Client: A tyrosine sits midway along a strand of this Enterobacteriaceae phosphoribosyltransferase, with helices nearby. What does a nanobody need to bind there?

Target: MNFVSLENMISDIRGFIPELAIHDFDLIVGIPRSGMIPAYTIGLYLNIDVTDVSSFVKNVPLQRGISREKPTSLKLPQDAKKILLVDDSYTTGKSLANTIGKIPMELRNRIVYHRQRKS

Starting nanobody: EVQLVESGGGLVQAGGFLRLSCELRGSTLDDYAMAWFRQAPGKEREFVAGMLDEPFYAEFVKGRFTISRDNAKSTVYLQMSSLKPEDTAIYFCARSGPLLFTINGDGMAYWGRGTQVTVSS

Consultant: The structures and binding outcomes here are all computed, not measured. That tyrosine, target Tyr113, pairs backbone to backbone with Phe101 in the binder's CDR3 loop. Binder Asp53, in CDR2, forms a salt bridge with target Arg115.

Client: The first round mutates the binder with D30S and L99G. What happens?

Consultant: Predicted binding is weaker, with no reliable pose. Asp30 has no steady contact, whereas Leu99 rests against target Phe16, Glu19 and His114, making its loss the likelier cause.

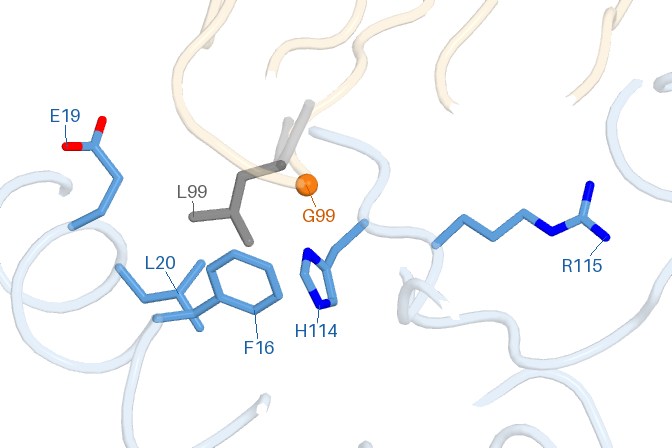
L99G near target Phe16, Glu19 and His114, with the old side chain gray, the new orange and target residues blue. In every panel, a dashed line is a polar contact in that particular model; the text goes by what most predictions agree on, which may be fewer bonds.

Client: What about D31N, T102S and D106E?

Consultant: These are expected to enhance affinity, and they carry forward. Glu106 keeps the salt bridge to target Lys82 and adds a hydrogen bond to His23, plausibly through its longer reach. Asn31 and Ser102 still contact target Arg117 and Val112, respectively. No single mutation can take the credit.

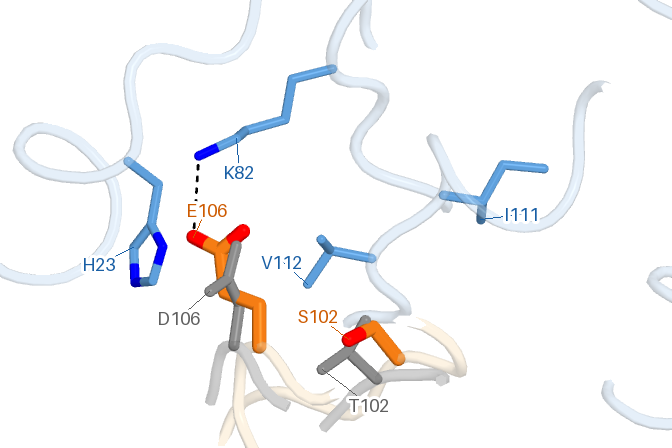
D106E and T102S beside target His23, Lys82 and Val112.

Client: And P98A, L99P and E106Q?

Consultant: The calculation strongly disfavors them, and no dependable pose emerges. Proline lacks an amide hydrogen and may disrupt Leu99's backbone bond to target His114, while glutamine removes the charge facing target Lys82.

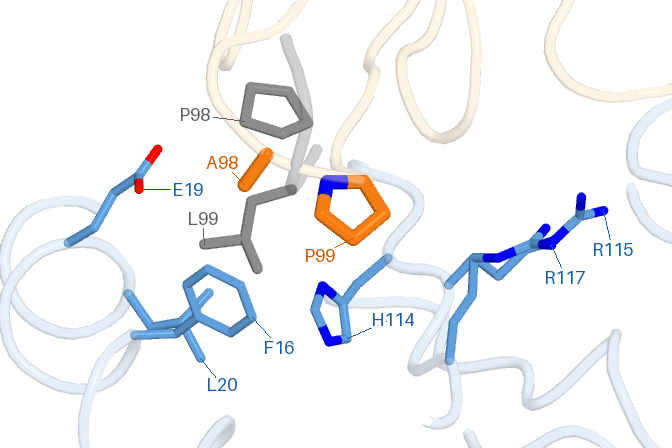
L99P and P98A near target Phe16, His114 and Arg117.

Client: How do L99S and F101I fare?

Consultant: Predicted binding is much weaker, and the binder's placement is uncertain. Both side chains shrink where they meet target Phe16 and Leu96, respectively, so lost hydrophobic contact may be responsible.

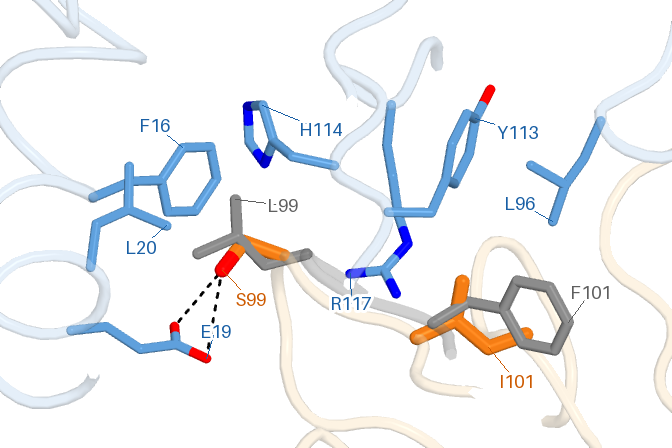
L99S and F101I near target Phe16, Leu96 and Tyr113.

Client: What about L52I with L99G?

Consultant: The modelled interaction gets weaker. Gly99 makes backbone bonds to target His114 and Arg115 but has no side chain to cover Phe16 and Glu19. Binder residue 52 also trades target Leu96 and Arg115 for Tyr113, so either mutation could matter.

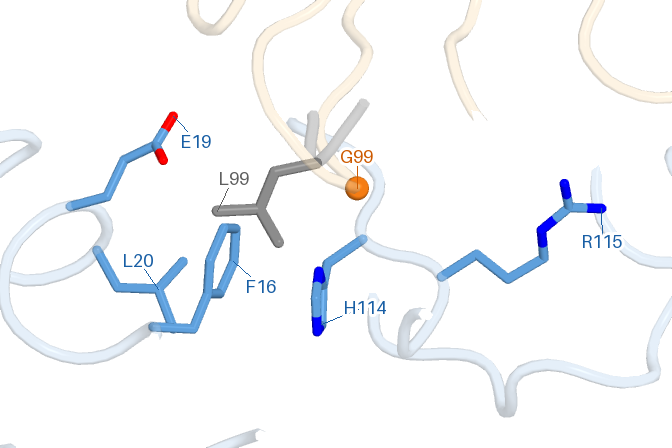
L99G beside target Phe16, His114 and Arg115.

Client: And A33G with M108Y?

Consultant: This variant is predicted to bind far more tightly and becomes the best design so far. Neither new residue steadily touches the target, so direct contacts don't explain it. The loops may settle differently, since binder Asp53, Glu54 and Pro98 gain packing against target Arg115, Gly93 and Phe16, respectively.

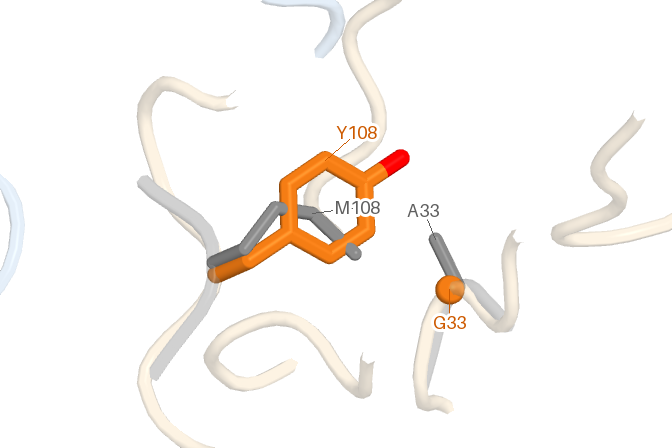
A33G and M108Y, with the old binder laid onto the new pose and no target residue close enough to draw.

Client: What do L99V and I103H do?

Consultant: They are expected to reduce affinity sharply. Val99 still touches target Phe16 but loses the backbone bond to His114, while binder His103 leaves target Arg108 for Tyr113. Their effects can't be separated.

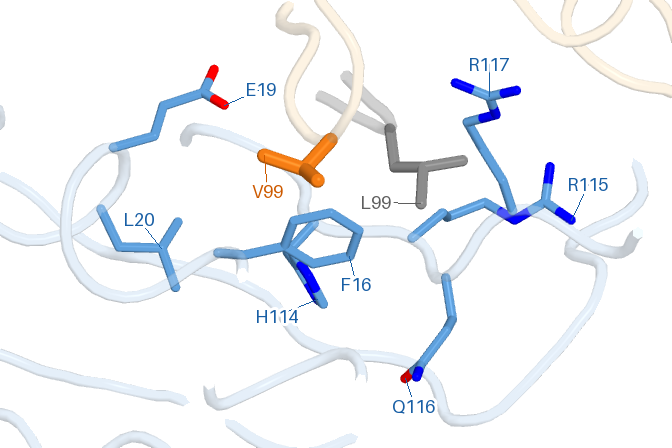
L99V near target Phe16, Glu19 and His114.

Client: And F56Y alone?

Consultant: Predicted binding is about the same, so Phe56 stays. Tyrosine keeps contact with target Ala97 and Ile100 and adds Leu96, while other contacts come and go. Either aromatic ring seems to suit this helix face.

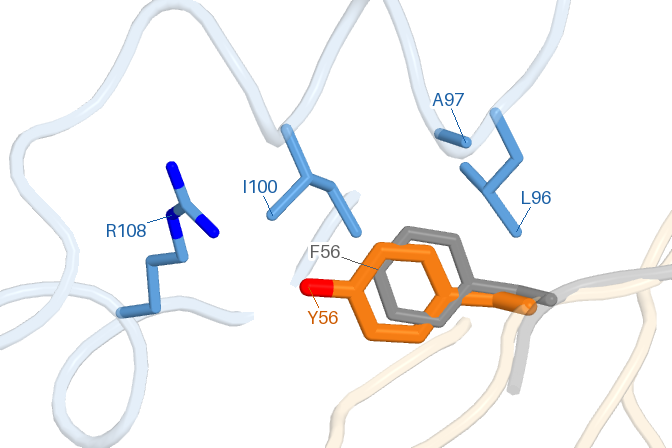
F56Y against target Leu96, Ala97 and Ile100.

Client: How about a round with L99G and E106D?

Consultant: The pair is disfavored by the calculation. Gly99 keeps its backbone bonds but loses packing against target Phe16, Arg115 and Arg117. Asp106 holds target Lys82 but loses His23 and Val112, again suggesting that reach matters.

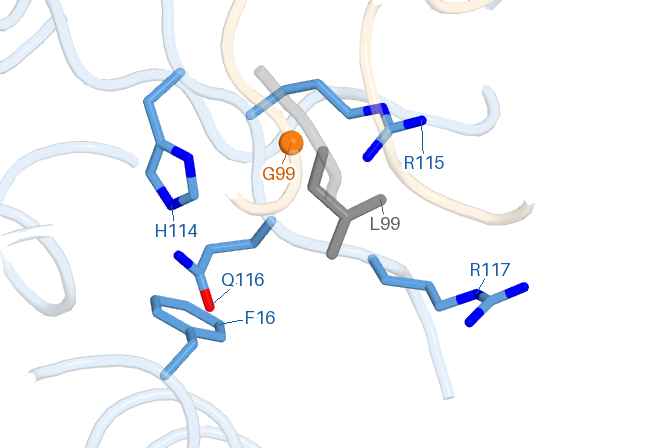
L99G near target Phe16, Arg115 and Arg117.

Client: What does L100Y do?

Consultant: The modelled interaction gets much weaker. Leucine touches target His114, and tyrosine adds Glu19, Leu20 and Val112, yet binder Glu106 loses packing against target His23 and Lys82. The larger ring may crowd this region despite touching more of it.

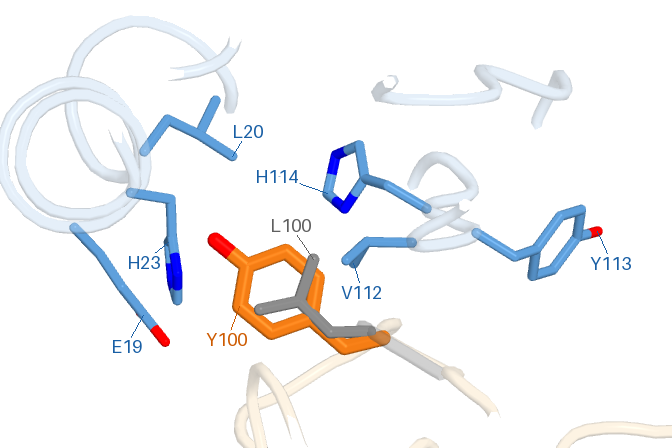
L100Y among target Glu19, Leu20, Val112 and His114.

Client: And L52W, E54V and I103D together?

Consultant: That design is predicted to bind more weakly, although Asp103 gains a salt bridge to target Arg108 and a hydrogen bond to Tyr113. Trp52 loses target Tyr113, and Val54 brings a nonpolar group to target Lys94 and Ala97. These changes, or the cost of stripping water from aspartate, may outweigh the new bonds.

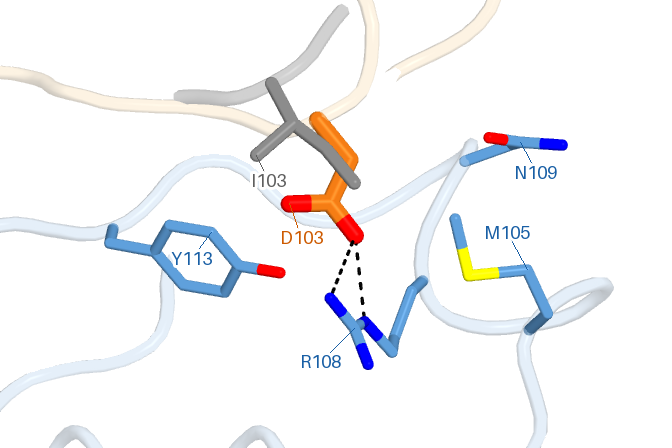
I103D beside target Arg108 and Tyr113.

Client: What about D53S?

Consultant: Predicted binding is far weaker. Aspartate forms salt bridges with target Arg115 and Lys118, whereas serine offers only a hydrogen bond to Arg115. As the sole mutation, it suggests this basic patch needs a negative partner.

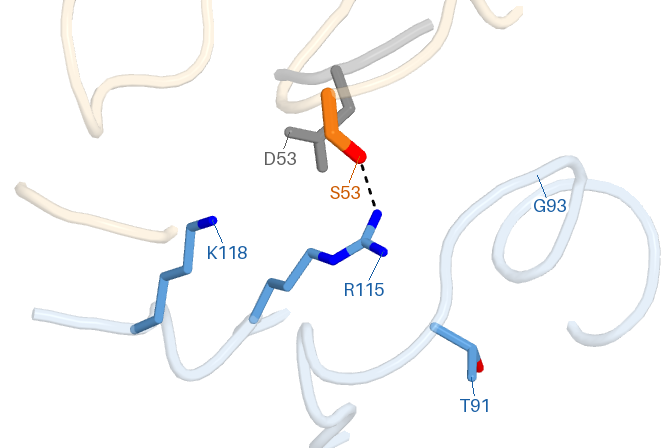
D53S near target Arg115 and Lys118.

Client: And F101W?

Consultant: It is strongly disfavored by the calculation. Tryptophan keeps the same contacts with target Leu96 and Tyr113, so those don't explain it. Binder Asp53 loses packing against target Arg115, perhaps because the extra bulk shifts the fit.

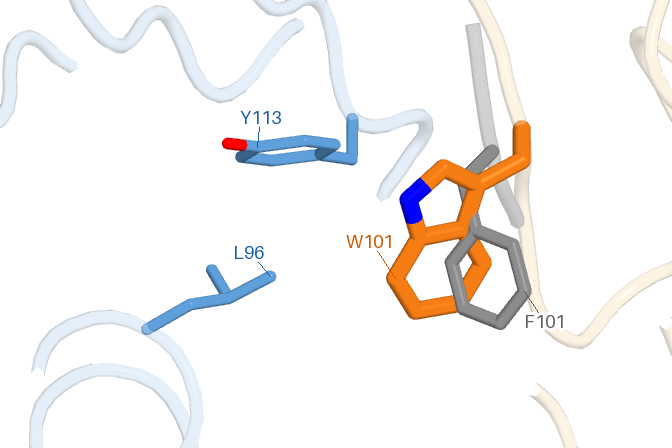
F101W against target Leu96 and Tyr113.

Client: What happens with L99P and F101G?

Consultant: They are expected to reduce affinity greatly, and no trustworthy pose is found. Leu99 and Phe101 pair with the target backbone at Arg115 and Tyr113. Rigid proline and flexible glycine probably undermine that pairing and the surrounding packing.

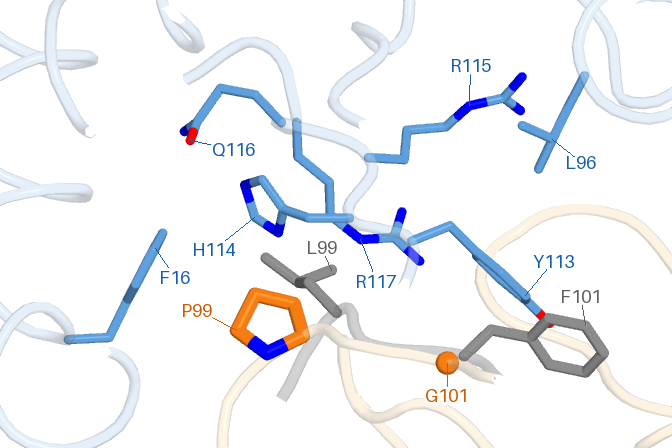
L99P and F101G near target Phe16, Tyr113 and Arg115.

Client: How does E54D fare?

Consultant: The modelled interaction gets stronger, making this the best design so far. Glu54 touches only target Gly93, while Asp54 hydrogen-bonds to the backbone of target Ser95, Leu96 and Ala97. A helix's first turn has unpaired amide groups, and the shorter acid appears well placed to cap them.

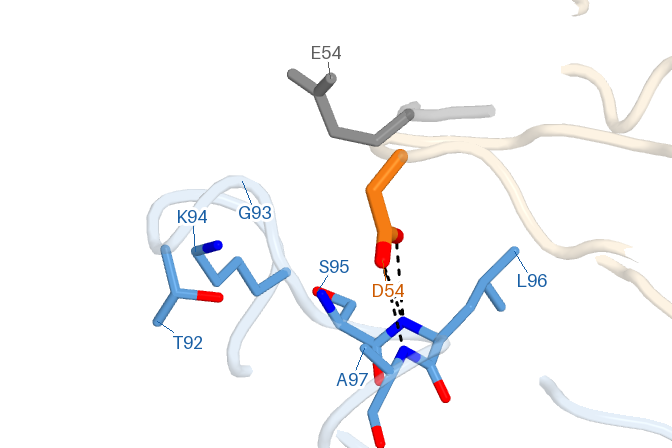
E54D beside target Gly93, Ser95, Leu96 and Ala97.

Client: And F56A with P98I?

Consultant: Predicted binding is weaker. Alanine gives up the ring's contacts with target Leu96, Ile100 and Gly101. Ile98 keeps target Phe16 and adds a backbone bond to Glu19, apparently without compensating.

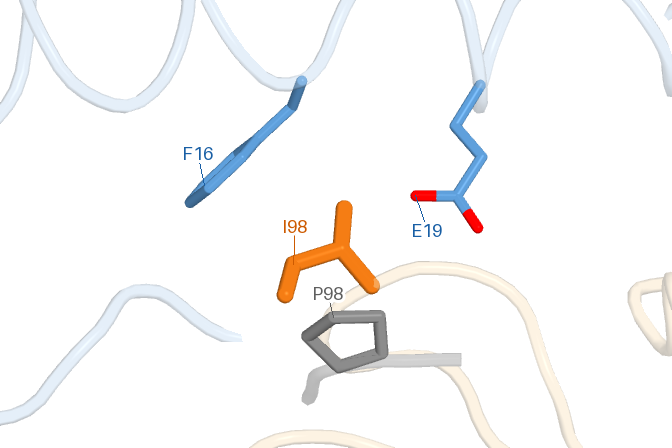
P98I near target Phe16 and Glu19.

Client: What about D54A, P98R and I103R?

Consultant: The calculation heavily disfavors them and gives no convincing pose. Alanine cannot cap the helix, and the arginines would bring positive charge near target Phe16 and Arg108. Any of these could contribute.

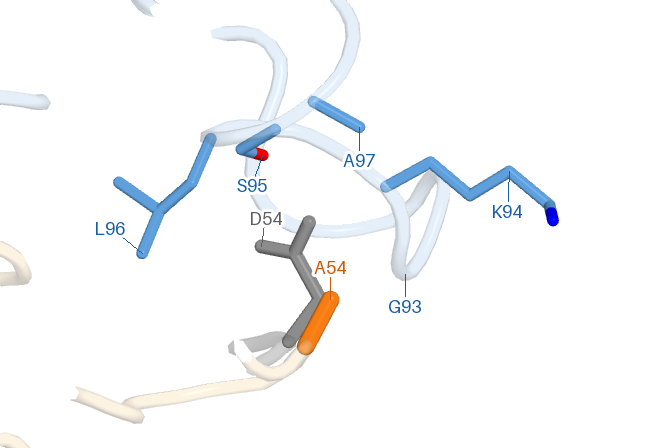
D54A near target Ser95, Leu96 and Ala97, with the variant laid onto the earlier design's pose.

Client: And D54Y, P98W and I103R?

Consultant: This variant is predicted to bind much more weakly. Tyr54 loses the hydrogen bonds to the helix, Arg103 only grazes target Arg108 and Asn109, and Trp98 stays against target Phe16. The lost cap is a plausible cause, though not isolated.

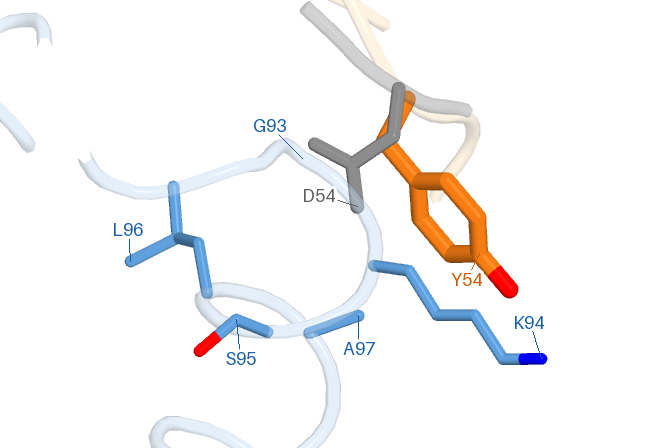
D54Y beside target Gly93, Lys94 and Ala97.

Client: Which design comes out best overall?

Consultant: The one carrying D31N, A33G, E54D, T102S, D106E and M108Y, predicted to bind far more tightly than the start, with a confidently modelled interface.

Final nanobody: EVQLVESGGGLVQAGGFLRLSCELRGSTLDNYGMAWFRQAPGKEREFVAGMLDDPFYAEFVKGRFTISRDNAKSTVYLQMSSLKPEDTAIYFCARSGPLLFSINGEGYAYWGRGTQVTVSS

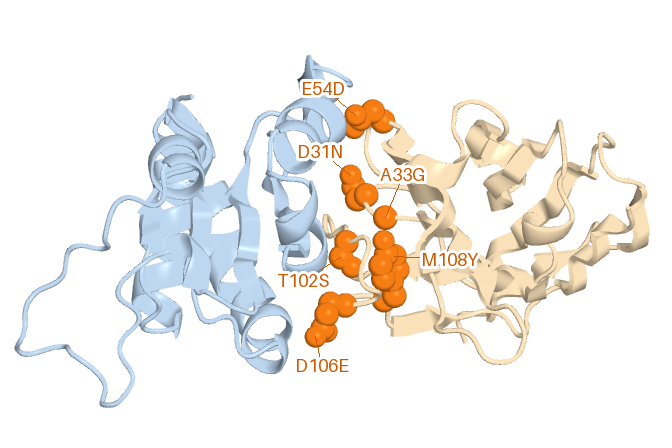
The final complex, with the target pale blue, the binder pale orange and side chains that differ from the start as orange spheres.

Client: So what does this target want from a binder?

Consultant: The predictions favor a CDR3 that pairs with the target's strand and carries closely fitting hydrophobic side chains: Leu99, Leu100, Phe101 and probably Ile103. They also favor well-placed acids: Asp53 facing target Arg115, short Asp54 at the helix start and, less certainly, longer Glu106 spanning target His23 and Lys82. Binder position 56 suits phenylalanine or tyrosine, and Gly33 with Tyr108 seems to help indirectly.

The calculations argue against larger rings at binder positions 100 and 101, and against removing the acid at 53 or probably 54. Every replacement tried for Leu99 is also disfavored, though always alongside other mutations.